# An Antibody Fv Against a Paenibacillus DUF5348 Protein

The target is a DUF5348 domain-containing protein from Paenibacillus, possibly a single domain of it.

Target sequence: MKDKIKAALIKLEPELKRVAKLIEEGENDGIYDREDPDAQYLRSMFNVISEDLSKTRRYIRQLSAPLVAEETIYKRPDGRYGSRTSYYTSGAAIEYLFTDSWGDQVWVYSHIEHNGEDYYIVNNPKLSLEGLRVRVKRLPMWD

Starting antibody Fv: VH: EVQLQESGAELMKPGASVKISCKATGYIDEFNVIEWIKQRPGHSLEWIGEIDINNGKPYYNEKVKGKVTFTADASSNTAYMQLSSLTSEDSAVYYCARPDLEADYWGQGTTLTVSS VL: DIELTQSPATLSVTPGDSVSLSCRASQSVNKELHWYQQKSHESPRLLIKYATIRVSGIPSRFSGSGSGTDFTLSINSVETEDFGVYFCQQDGGLPLTFGGGTKLDIK

Predicted structure:
Amino acid sequence: MKDKIKAALIKLEPELKRVAKLIEEGENDGIYDREDPDAQYLRSMFNVISEDLSKTRRYIRQLSAPLVAEETIYKRPDGRYGSRTSYYTSGAAIEYLFTDSWGDQVWVYSHIEHNGEDYYIVNNPKLSLEGLRVRVKRLPMWD
Amino acid sequence: EVQLQESGAELMKPGASVKISCKATGYIDEFNVIEWIKQRPGHSLEWIGEIDINNGKPYYNEKVKGKVTFTADASSNTAYMQLSSLTSEDSAVYYCARPDLEADYWGQGTTLTVSS
Amino acid sequence: DIELTQSPATLSVTPGDSVSLSCRASQSVNKELHWYQQKSHESPRLLIKYATIRVSGIPSRFSGSGSGTDFTLSINSVETEDFGVYFCQQDGGLPLTFGGGTKLDIK
């Protein structure tokens, strides 16, 4: 069942891309009459939908991207967290291994940010990044 | 294809200082770290530390603190390792390496001989 | 520091033999254990990354196994070009460390 869901999402991604491209072409081609309130409504709604499609496409690409490594990260001398081969910057996507108090583990997708003093994982800001297990995926170029 | 070219062999006297270079060419991405590795004859490899060429920030193995200084020139994509107060214990082949998810890239090695 | 202990120190074989080289870590490195080959007067060459993943261009007779503290490099049907020294290396913790090496000699 989970393999069927994943396959369906991967198959859907090109259609989401096609629709997002149509919305972009409409905006670039200036198809919306500035004097028509309903045209301005559609322009606004299409832009909102396009943002949600982009978010969904990012999730699908993250889900389906090939895994190339599992690594441990450490605080490097420049204050960034990273491994021998890479480091994370603000806004970077991260997949990390979370261990709950029962010892059960789950891979979690989130983003890393900086709060002025240190880096943190957005969905778990109190989690220590030192020695954290992460996995690295090769993402295709956006778009 | 990254290529790493090290400077040539060195013959030095005890107490002197020497600077070894490692020039990286080919495709270089945002992660631009050069590692330095020492190998004495008949011994294993010893990690000396690393430097990020882009920001010049070094990390040293605690065991070489005070012996080694890393510097870098981002414009020429070159890393440098200076060894000070040379002794016969510093006689070795010194490699630079660039870590990568696919395969590591290694320089050809610089042989340092310290003799009176 | 994470100590890597390789065994045996030397292994003498005839071409066509199959061999296994051991690397043991003093604490878990998960899968962050890599295998290198070094021939006389050459730089090390990465064979296996992350314990089990063969690097592109490395012959299929090389394989790696293990996780945690115990790791094995296997060479099926050794060829004359395979003789040299094999090192394991970990980057699960700093400083990076290498094993003492296993010399693979022709008998």

The site spans strands and loops that present five target arginines (Arg76, Arg80, Arg84, Arg133 and Arg138), together with Glu71, Thr72, Tyr74, Pro77, Asp78 and Tyr87, among others. Numbering is sequential along each chain and follows no antibody scheme. All structures and binding effects here are computed predictions, and experiments might show otherwise.

## Heavy-chain Pro99 to Leu, light-chain Gly92 to Glu

If these two mutations are introduced, the predicted verdict is severe impairment. In the starting design, heavy-chain Pro99 rests against target Arg84, and the backbone of light-chain Gly92 hydrogen-bonds to target Tyr74. The candidate cannot be placed reliably, and neither mutation can be blamed alone. The starting design remains the parent sequence.

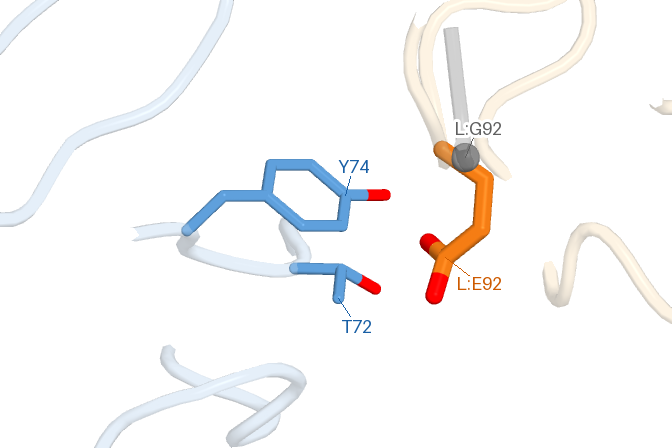
Light-chain Gly92 to Glu is overlaid on the parent pose near target Thr72 and Tyr74, with the old residue gray, the new orange and the target blue. Dashes in these pictures mark polar contacts in a single prediction; a bond that most other predictions lack is treated as absent in the text.

## Heavy-chain Phe31 to Glu and Asp52 to Thr

In summary, this pair is a large predicted setback. Heavy-chain Phe31 lies across target residues Arg84 through Tyr87, while heavy-chain Asp52 sits near the like charge of target Asp78. No dependable pose emerges. Losing the broad nonpolar contact may outweigh any relief from repulsion, and the pair is dropped.

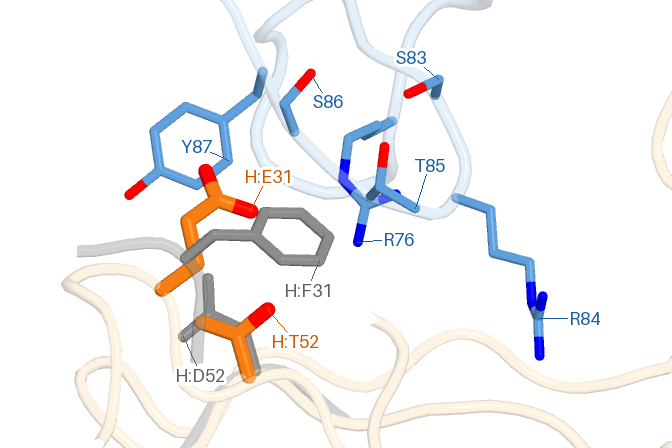
Heavy-chain Phe31 to Glu and Asp52 to Thr are overlaid on the parent pose beside target Arg76 and Ser83 through Tyr87.

## Light-chain Leu96 to Asn

Modelled with the target, the Asn96 candidate is seemingly a stronger binder. Leucine presses against target Arg84, whereas asparagine only grazes it. That arginine, however, gains a hydrogen bond from light-chain Tyr36 and a salt bridge with light-chain Asp91. Replacing a purely nonpolar neighbor probably helps its charged tip settle among polar partners. This candidate becomes the parent sequence.

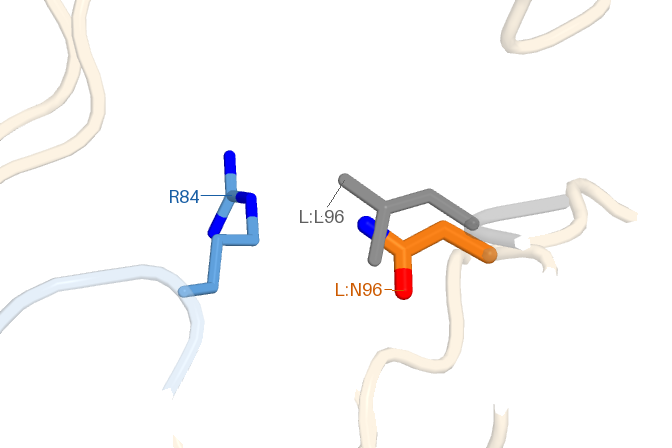
Light-chain Leu96 to Asn is shown beside target Arg84.

## Heavy-chain Glu102 to Ser

The computed binding outlook for Ser102 is strongly negative. The glutamate forms a salt bridge with target Arg138, which a short, neutral serine cannot reproduce, and the candidate's placement becomes uncertain. As a lone change, this suggests that the bridge is an important anchor. Glutamate stays.

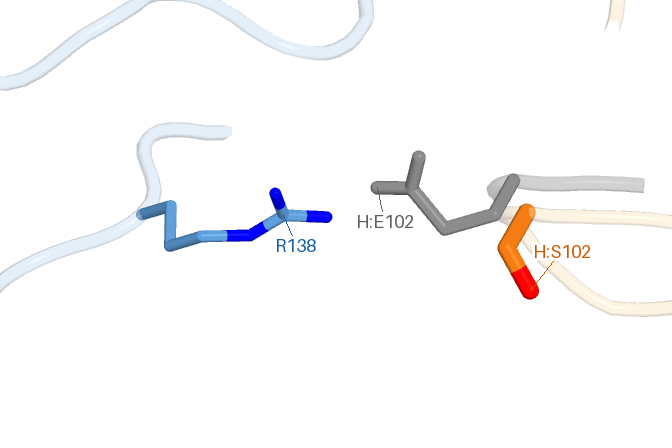
Heavy-chain Glu102 to Ser is shown beside target Arg138.

## Light-chain Glu32 to Arg

The thing to know about this mutation is that it greatly weakens the predicted interaction. The glutamate lies against target Glu71 and Thr72 and hydrogen-bonds to the latter, backbone included. With arginine, no credible complex forms. A long cation presumably cannot replace a hydrogen-bond acceptor on this arginine-rich surface, and it is not kept.

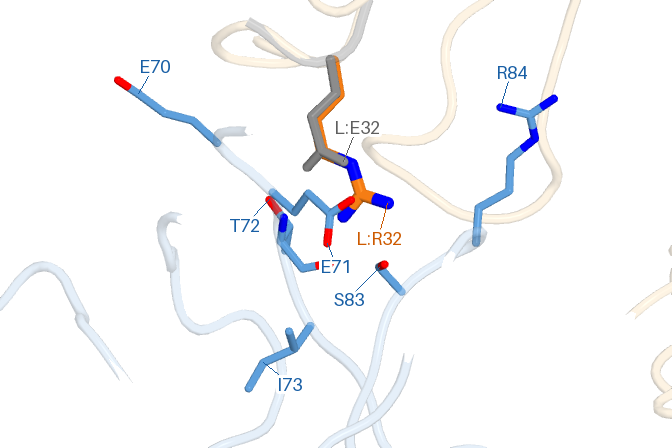
Light-chain Glu32 to Arg is overlaid on the parent pose near target Glu71, Thr72 and Arg84.

## Heavy-chain Val33 to Thr and Glu35 to Arg

This candidate loses predicted affinity. Heavy-chain Val33 only brushes target Arg76, but heavy-chain Glu35 forms a salt bridge with target Arg84. Charge reversal beside that arginine is the likelier cause, although the mutations come together and the new pose is unreliable. The parent sequence stands.

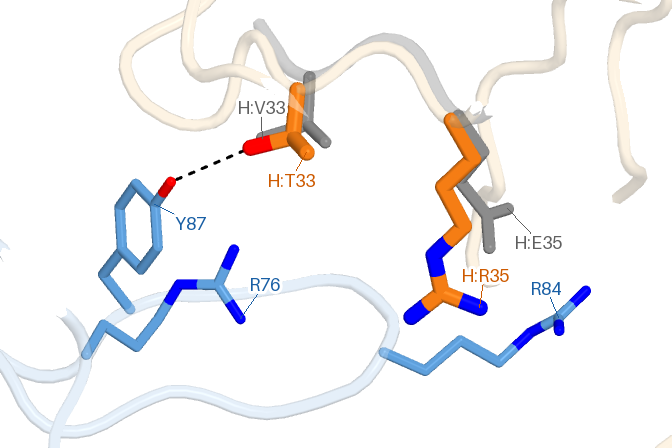
Heavy-chain Val33 to Thr and Glu35 to Arg appear with target Arg76, Arg84 and Tyr87.

## Heavy-chain Pro99 to Leu and Asp104 to Thr

If both mutations are made, binding is expected to suffer badly. Both original residues meet target Arg84, the proline through packing and the aspartate through a salt bridge. The candidate has no trustworthy pose, perhaps because two supports for one arginine change at once. It is discarded.

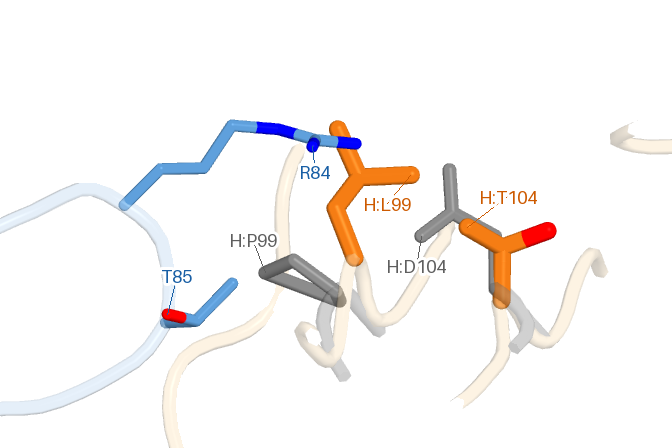
Heavy-chain Pro99 to Leu and Asp104 to Thr are overlaid on the parent pose by target Arg84 and Thr85.

## Light-chain Glu32 to Arg and His34 to Glu

The summary for this pair is a major predicted setback. Light-chain His34 hardly reaches target Arg84. An acid there could in principle attract it, but it does not rescue light-chain Arg32, which again replaces a hydrogen-bond partner of target Thr72. The binding geometry is unresolved, and neither mutation advances.

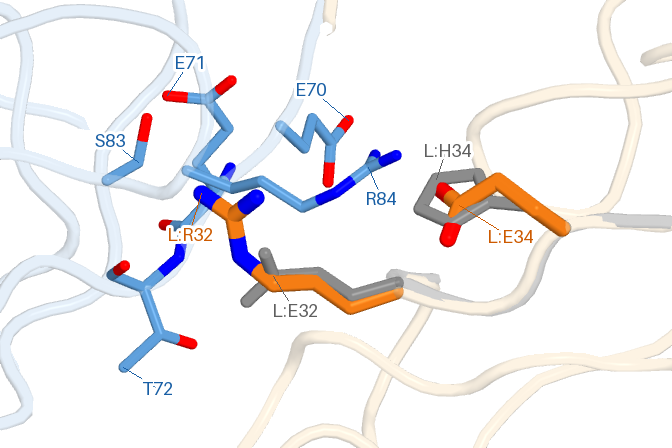
Light-chain Glu32 to Arg and His34 to Glu are overlaid on the parent pose near target Glu71, Thr72 and Arg84.

## Light-chain Asn30 to Val and Gly92 to Thr

In the modelled complex, this candidate appears to bind more strongly. Valine leans on target Arg133 as asparagine does, and threonine extends glycine's faint contact with target Thr72 to Tyr74.

The larger shifts lie elsewhere. Light-chain Glu32 trades a hydrogen bond to target Thr72 for a salt bridge with Arg133. Heavy-chain Phe31 reaches target Arg76 and light-chain Leu94 meets target Pro77, while light-chain Tyr50 loses its packing against target Glu71. The benefit may therefore be indirect. Both mutations enter the parent sequence.

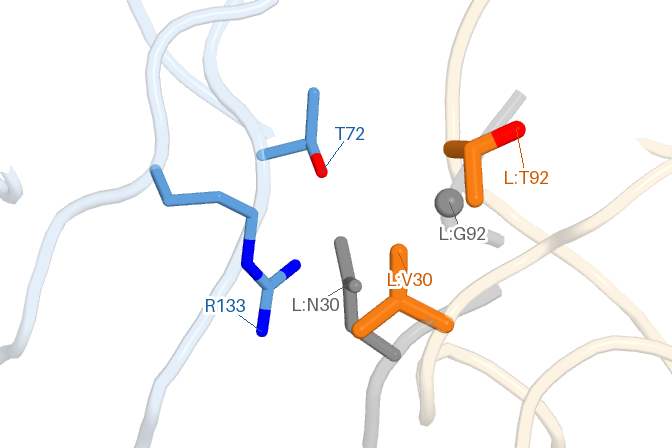
Light-chain Asn30 to Val and Gly92 to Thr appear with target Thr72 and Arg133.

## Heavy-chain Glu35 to Asp and Leu101 to Asp

The predicted outlook for this pair is negative. Heavy-chain Asp35 keeps the charge but seems too short to hold target Arg84, which also loses its hydrogen bond with light-chain Tyr36. Heavy-chain Asp101 retains little of leucine's contact with target Thr85. A new salt bridge from heavy-chain Glu30 to target Arg80 does not compensate, so the parent sequence stays.

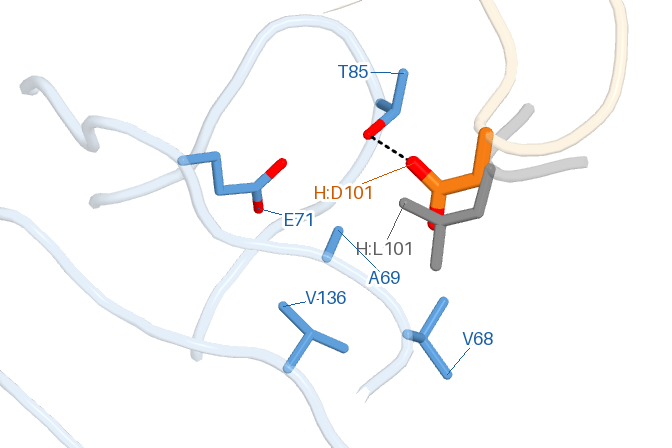
Heavy-chain Leu101 to Asp is shown among target Val68, Ala69, Glu71, Thr85 and Val136.

## Heavy-chain Pro99 to Val, light-chain Thr92 to Asp

The main point about these mutations is that they sharply weaken computed binding. They replace the proline against target Arg84 and put a charge where threonine skims target Thr72 and Tyr74. With no reliable pose, the contacts cannot say which matters more. Both are dropped.

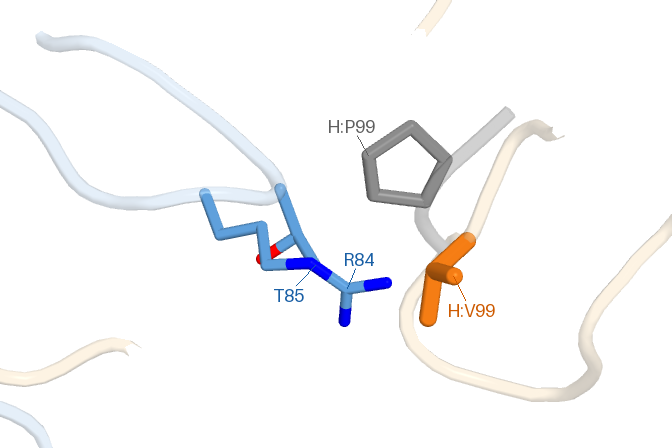
Heavy-chain Pro99 to Val is overlaid on the parent pose by target Arg84 and Thr85.

## Light-chain Glu32 to His and Thr92 to Glu

This candidate loses much of its predicted affinity. Light-chain Glu32 sits near the like-charged target Glu71, but it also bonds to target Arg133 and the Thr72 backbone. Histidine cannot supply that salt bridge, and an acid at light-chain position 92 may add to the harm. The pose is uncertain, and the candidate is set aside.

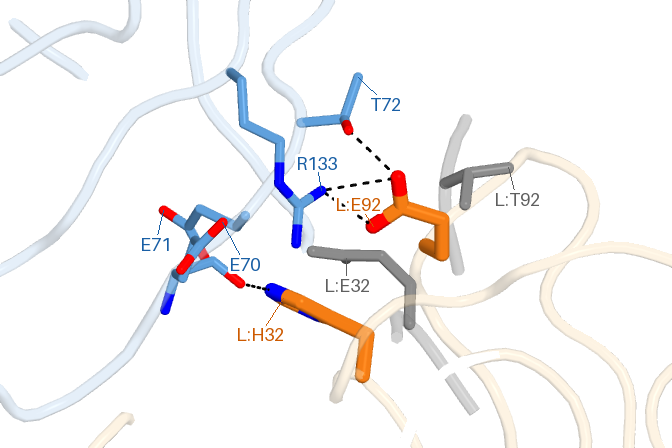
Light-chain Glu32 to His and Thr92 to Glu appear with target Glu70, Glu71, Thr72 and Arg133.

## Heavy-chain Tyr59 to Pro

If proline is introduced here, the prediction is a large impairment. Either residue touches target Pro77, but heavy-chain Glu30 loses its backbone hydrogen bond to target Tyr87, and heavy-chain Phe31 parts from target Arg76 and Arg84. Proline may distort the backbone and shift neighboring loops. Tyrosine is retained.

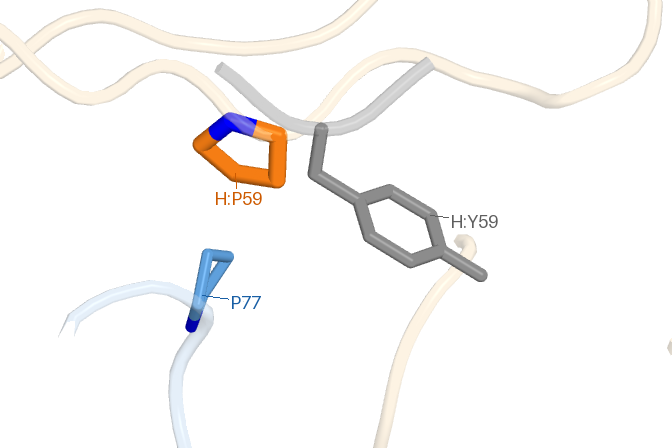
Heavy-chain Tyr59 to Pro is shown beside target Pro77.

## Heavy-chain Pro99 to Met

In sum, methionine is predicted to be a roughly neutral change. It still lies against target Arg84, which gains a hydrogen bond from light-chain Gln89 but loses packing with heavy-chain Glu35 and the salt bridge with heavy-chain Asp104. These effects apparently offset each other, so bulk alone is unlikely to explain the earlier losses involving this position. The parent sequence keeps proline.

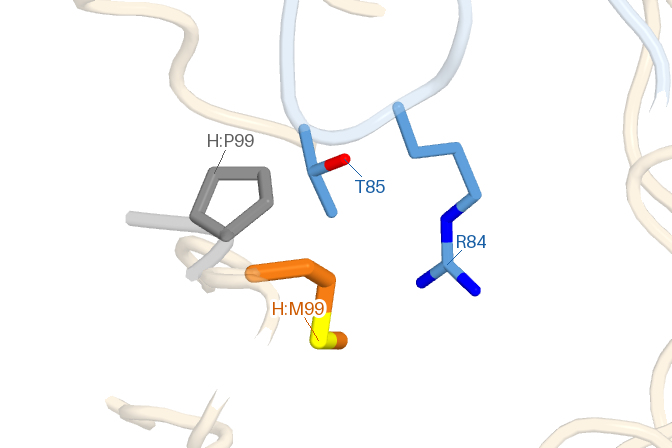
Heavy-chain Pro99 to Met is shown beside target Arg84 and Thr85.

## Light-chain Glu32 to Asp and Asn96 to Tyr

What matters about this pair is that it strengthens the modelled interaction. The shorter light-chain Asp32 keeps the salt bridge with target Arg133, hydrogen-bonds to Thr72 and no longer crowds Glu71, plausibly easing repulsion. Where asparagine scarcely meets target Arg84, light-chain Tyr96 packs against it and target Tyr74, and hydrogen-bonds to target Tyr74 and Arg76.

Light-chain Gln89 and Thr92 also gain hydrogen bonds to target Arg84 and Thr72, respectively, while heavy-chain Phe31 leaves target Arg76. Either mutation could contribute, and both join the parent sequence.

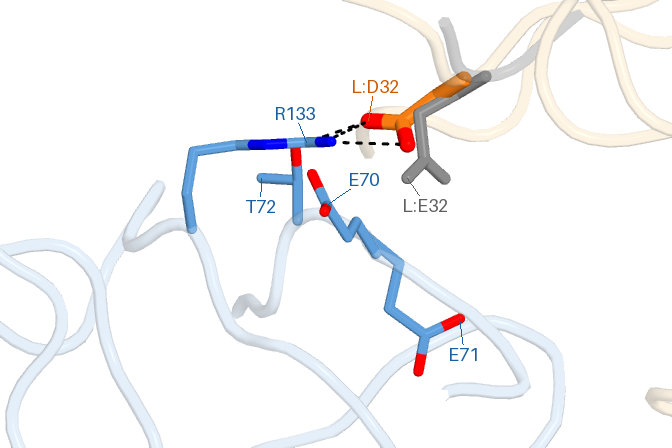
Light-chain Glu32 to Asp appears with target Glu70, Glu71, Thr72 and Arg133.

## Heavy-chain Phe31 to Met

The Met31 candidate roughly keeps its predicted affinity. Methionine covers the same target stretch as phenylalanine, Arg84 through Tyr87, suggesting that nonpolar bulk matters more here than aromaticity. The parent sequence is unchanged.

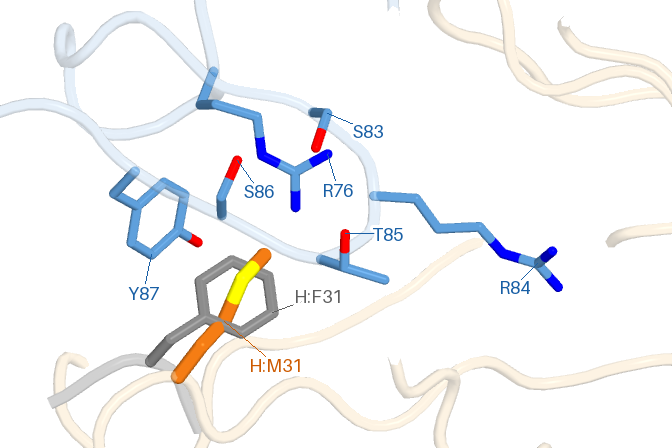
Heavy-chain Phe31 to Met appears with target Arg76 and Ser83 through Tyr87.

## Heavy-chain Asp104 to Glu

If this acid is lengthened, the expected verdict is little change in binding. The salt bridge with target Arg84 persists, and heavy-chain Phe31 regains contact with target Arg76 without evident benefit. Either length seems acceptable, and aspartate stays.

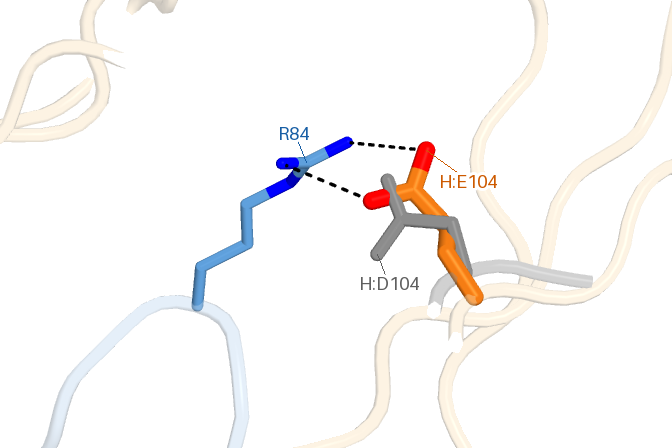
Heavy-chain Asp104 to Glu is shown beside target Arg84.

## The final design and what the target wants

The best design carries four light-chain mutations: Asn30 to Val, Glu32 to Asp, Gly92 to Thr and Leu96 to Tyr. It is predicted to bind far better than the starting design, with moderate confidence in the modelled interface.

Final sequence: VH: EVQLQESGAELMKPGASVKISCKATGYIDEFNVIEWIKQRPGHSLEWIGEIDINNGKPYYNEKVKGKVTFTADASSNTAYMQLSSLTSEDSAVYYCARPDLEADYWGQGTTLTVSS VL: DIELTQSPATLSVTPGDSVSLSCRASQSVVKDLHWYQQKSHESPRLLIKYATIRVSGIPSRFSGSGSGTDFTLSINSVETEDFGVYFCQQDTGLPYTFGGGTKLDIK

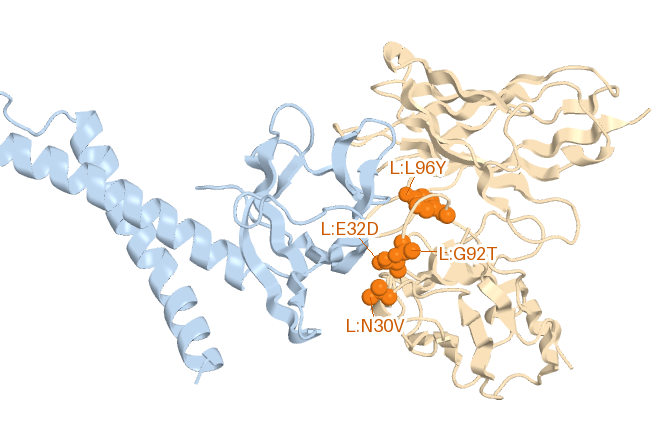
The whole final complex shows the target in pale blue and the binder in pale orange, with side chains that differ from the start as orange spheres.

The predictions favor a binder that meets the target's arginines with well-placed acids. Target Arg84 is the hub, with salt bridges from heavy-chain Glu35, heavy-chain Asp104 and light-chain Asp91, and hydrogen bonds from light-chain Tyr36 and Gln89. Around it, heavy-chain Glu102, Glu50 and Glu30 pair with target Arg138, Arg76 and Arg80, and light-chain Asp32 with target Arg133. Reach appears to matter: the favored designs have glutamate at heavy-chain 35, aspartate at light-chain 32 and either at heavy-chain 104.

For packing, the models favor phenylalanine or methionine at heavy-chain 31 and proline or methionine at heavy-chain 99, with heavy-chain Tyr59 and Leu101 retained. The preferred light-chain combination has valine at 30, a neutral threonine at 92, and a tyrosine at 96 that both packs and hydrogen-bonds.

The predictions argue against removing the acid at heavy-chain 102, reversing the charge at light-chain 32 and placing proline at heavy-chain 59. Acids at heavy-chain 31 and 101 or light-chain 92, arginine at heavy-chain 35, and leucine or valine at heavy-chain 99 also look unfavorable, although that evidence comes only from paired mutations. Even on this arginine-rich site, negative charge seems useful only where it can reach a partner without sacrificing packing.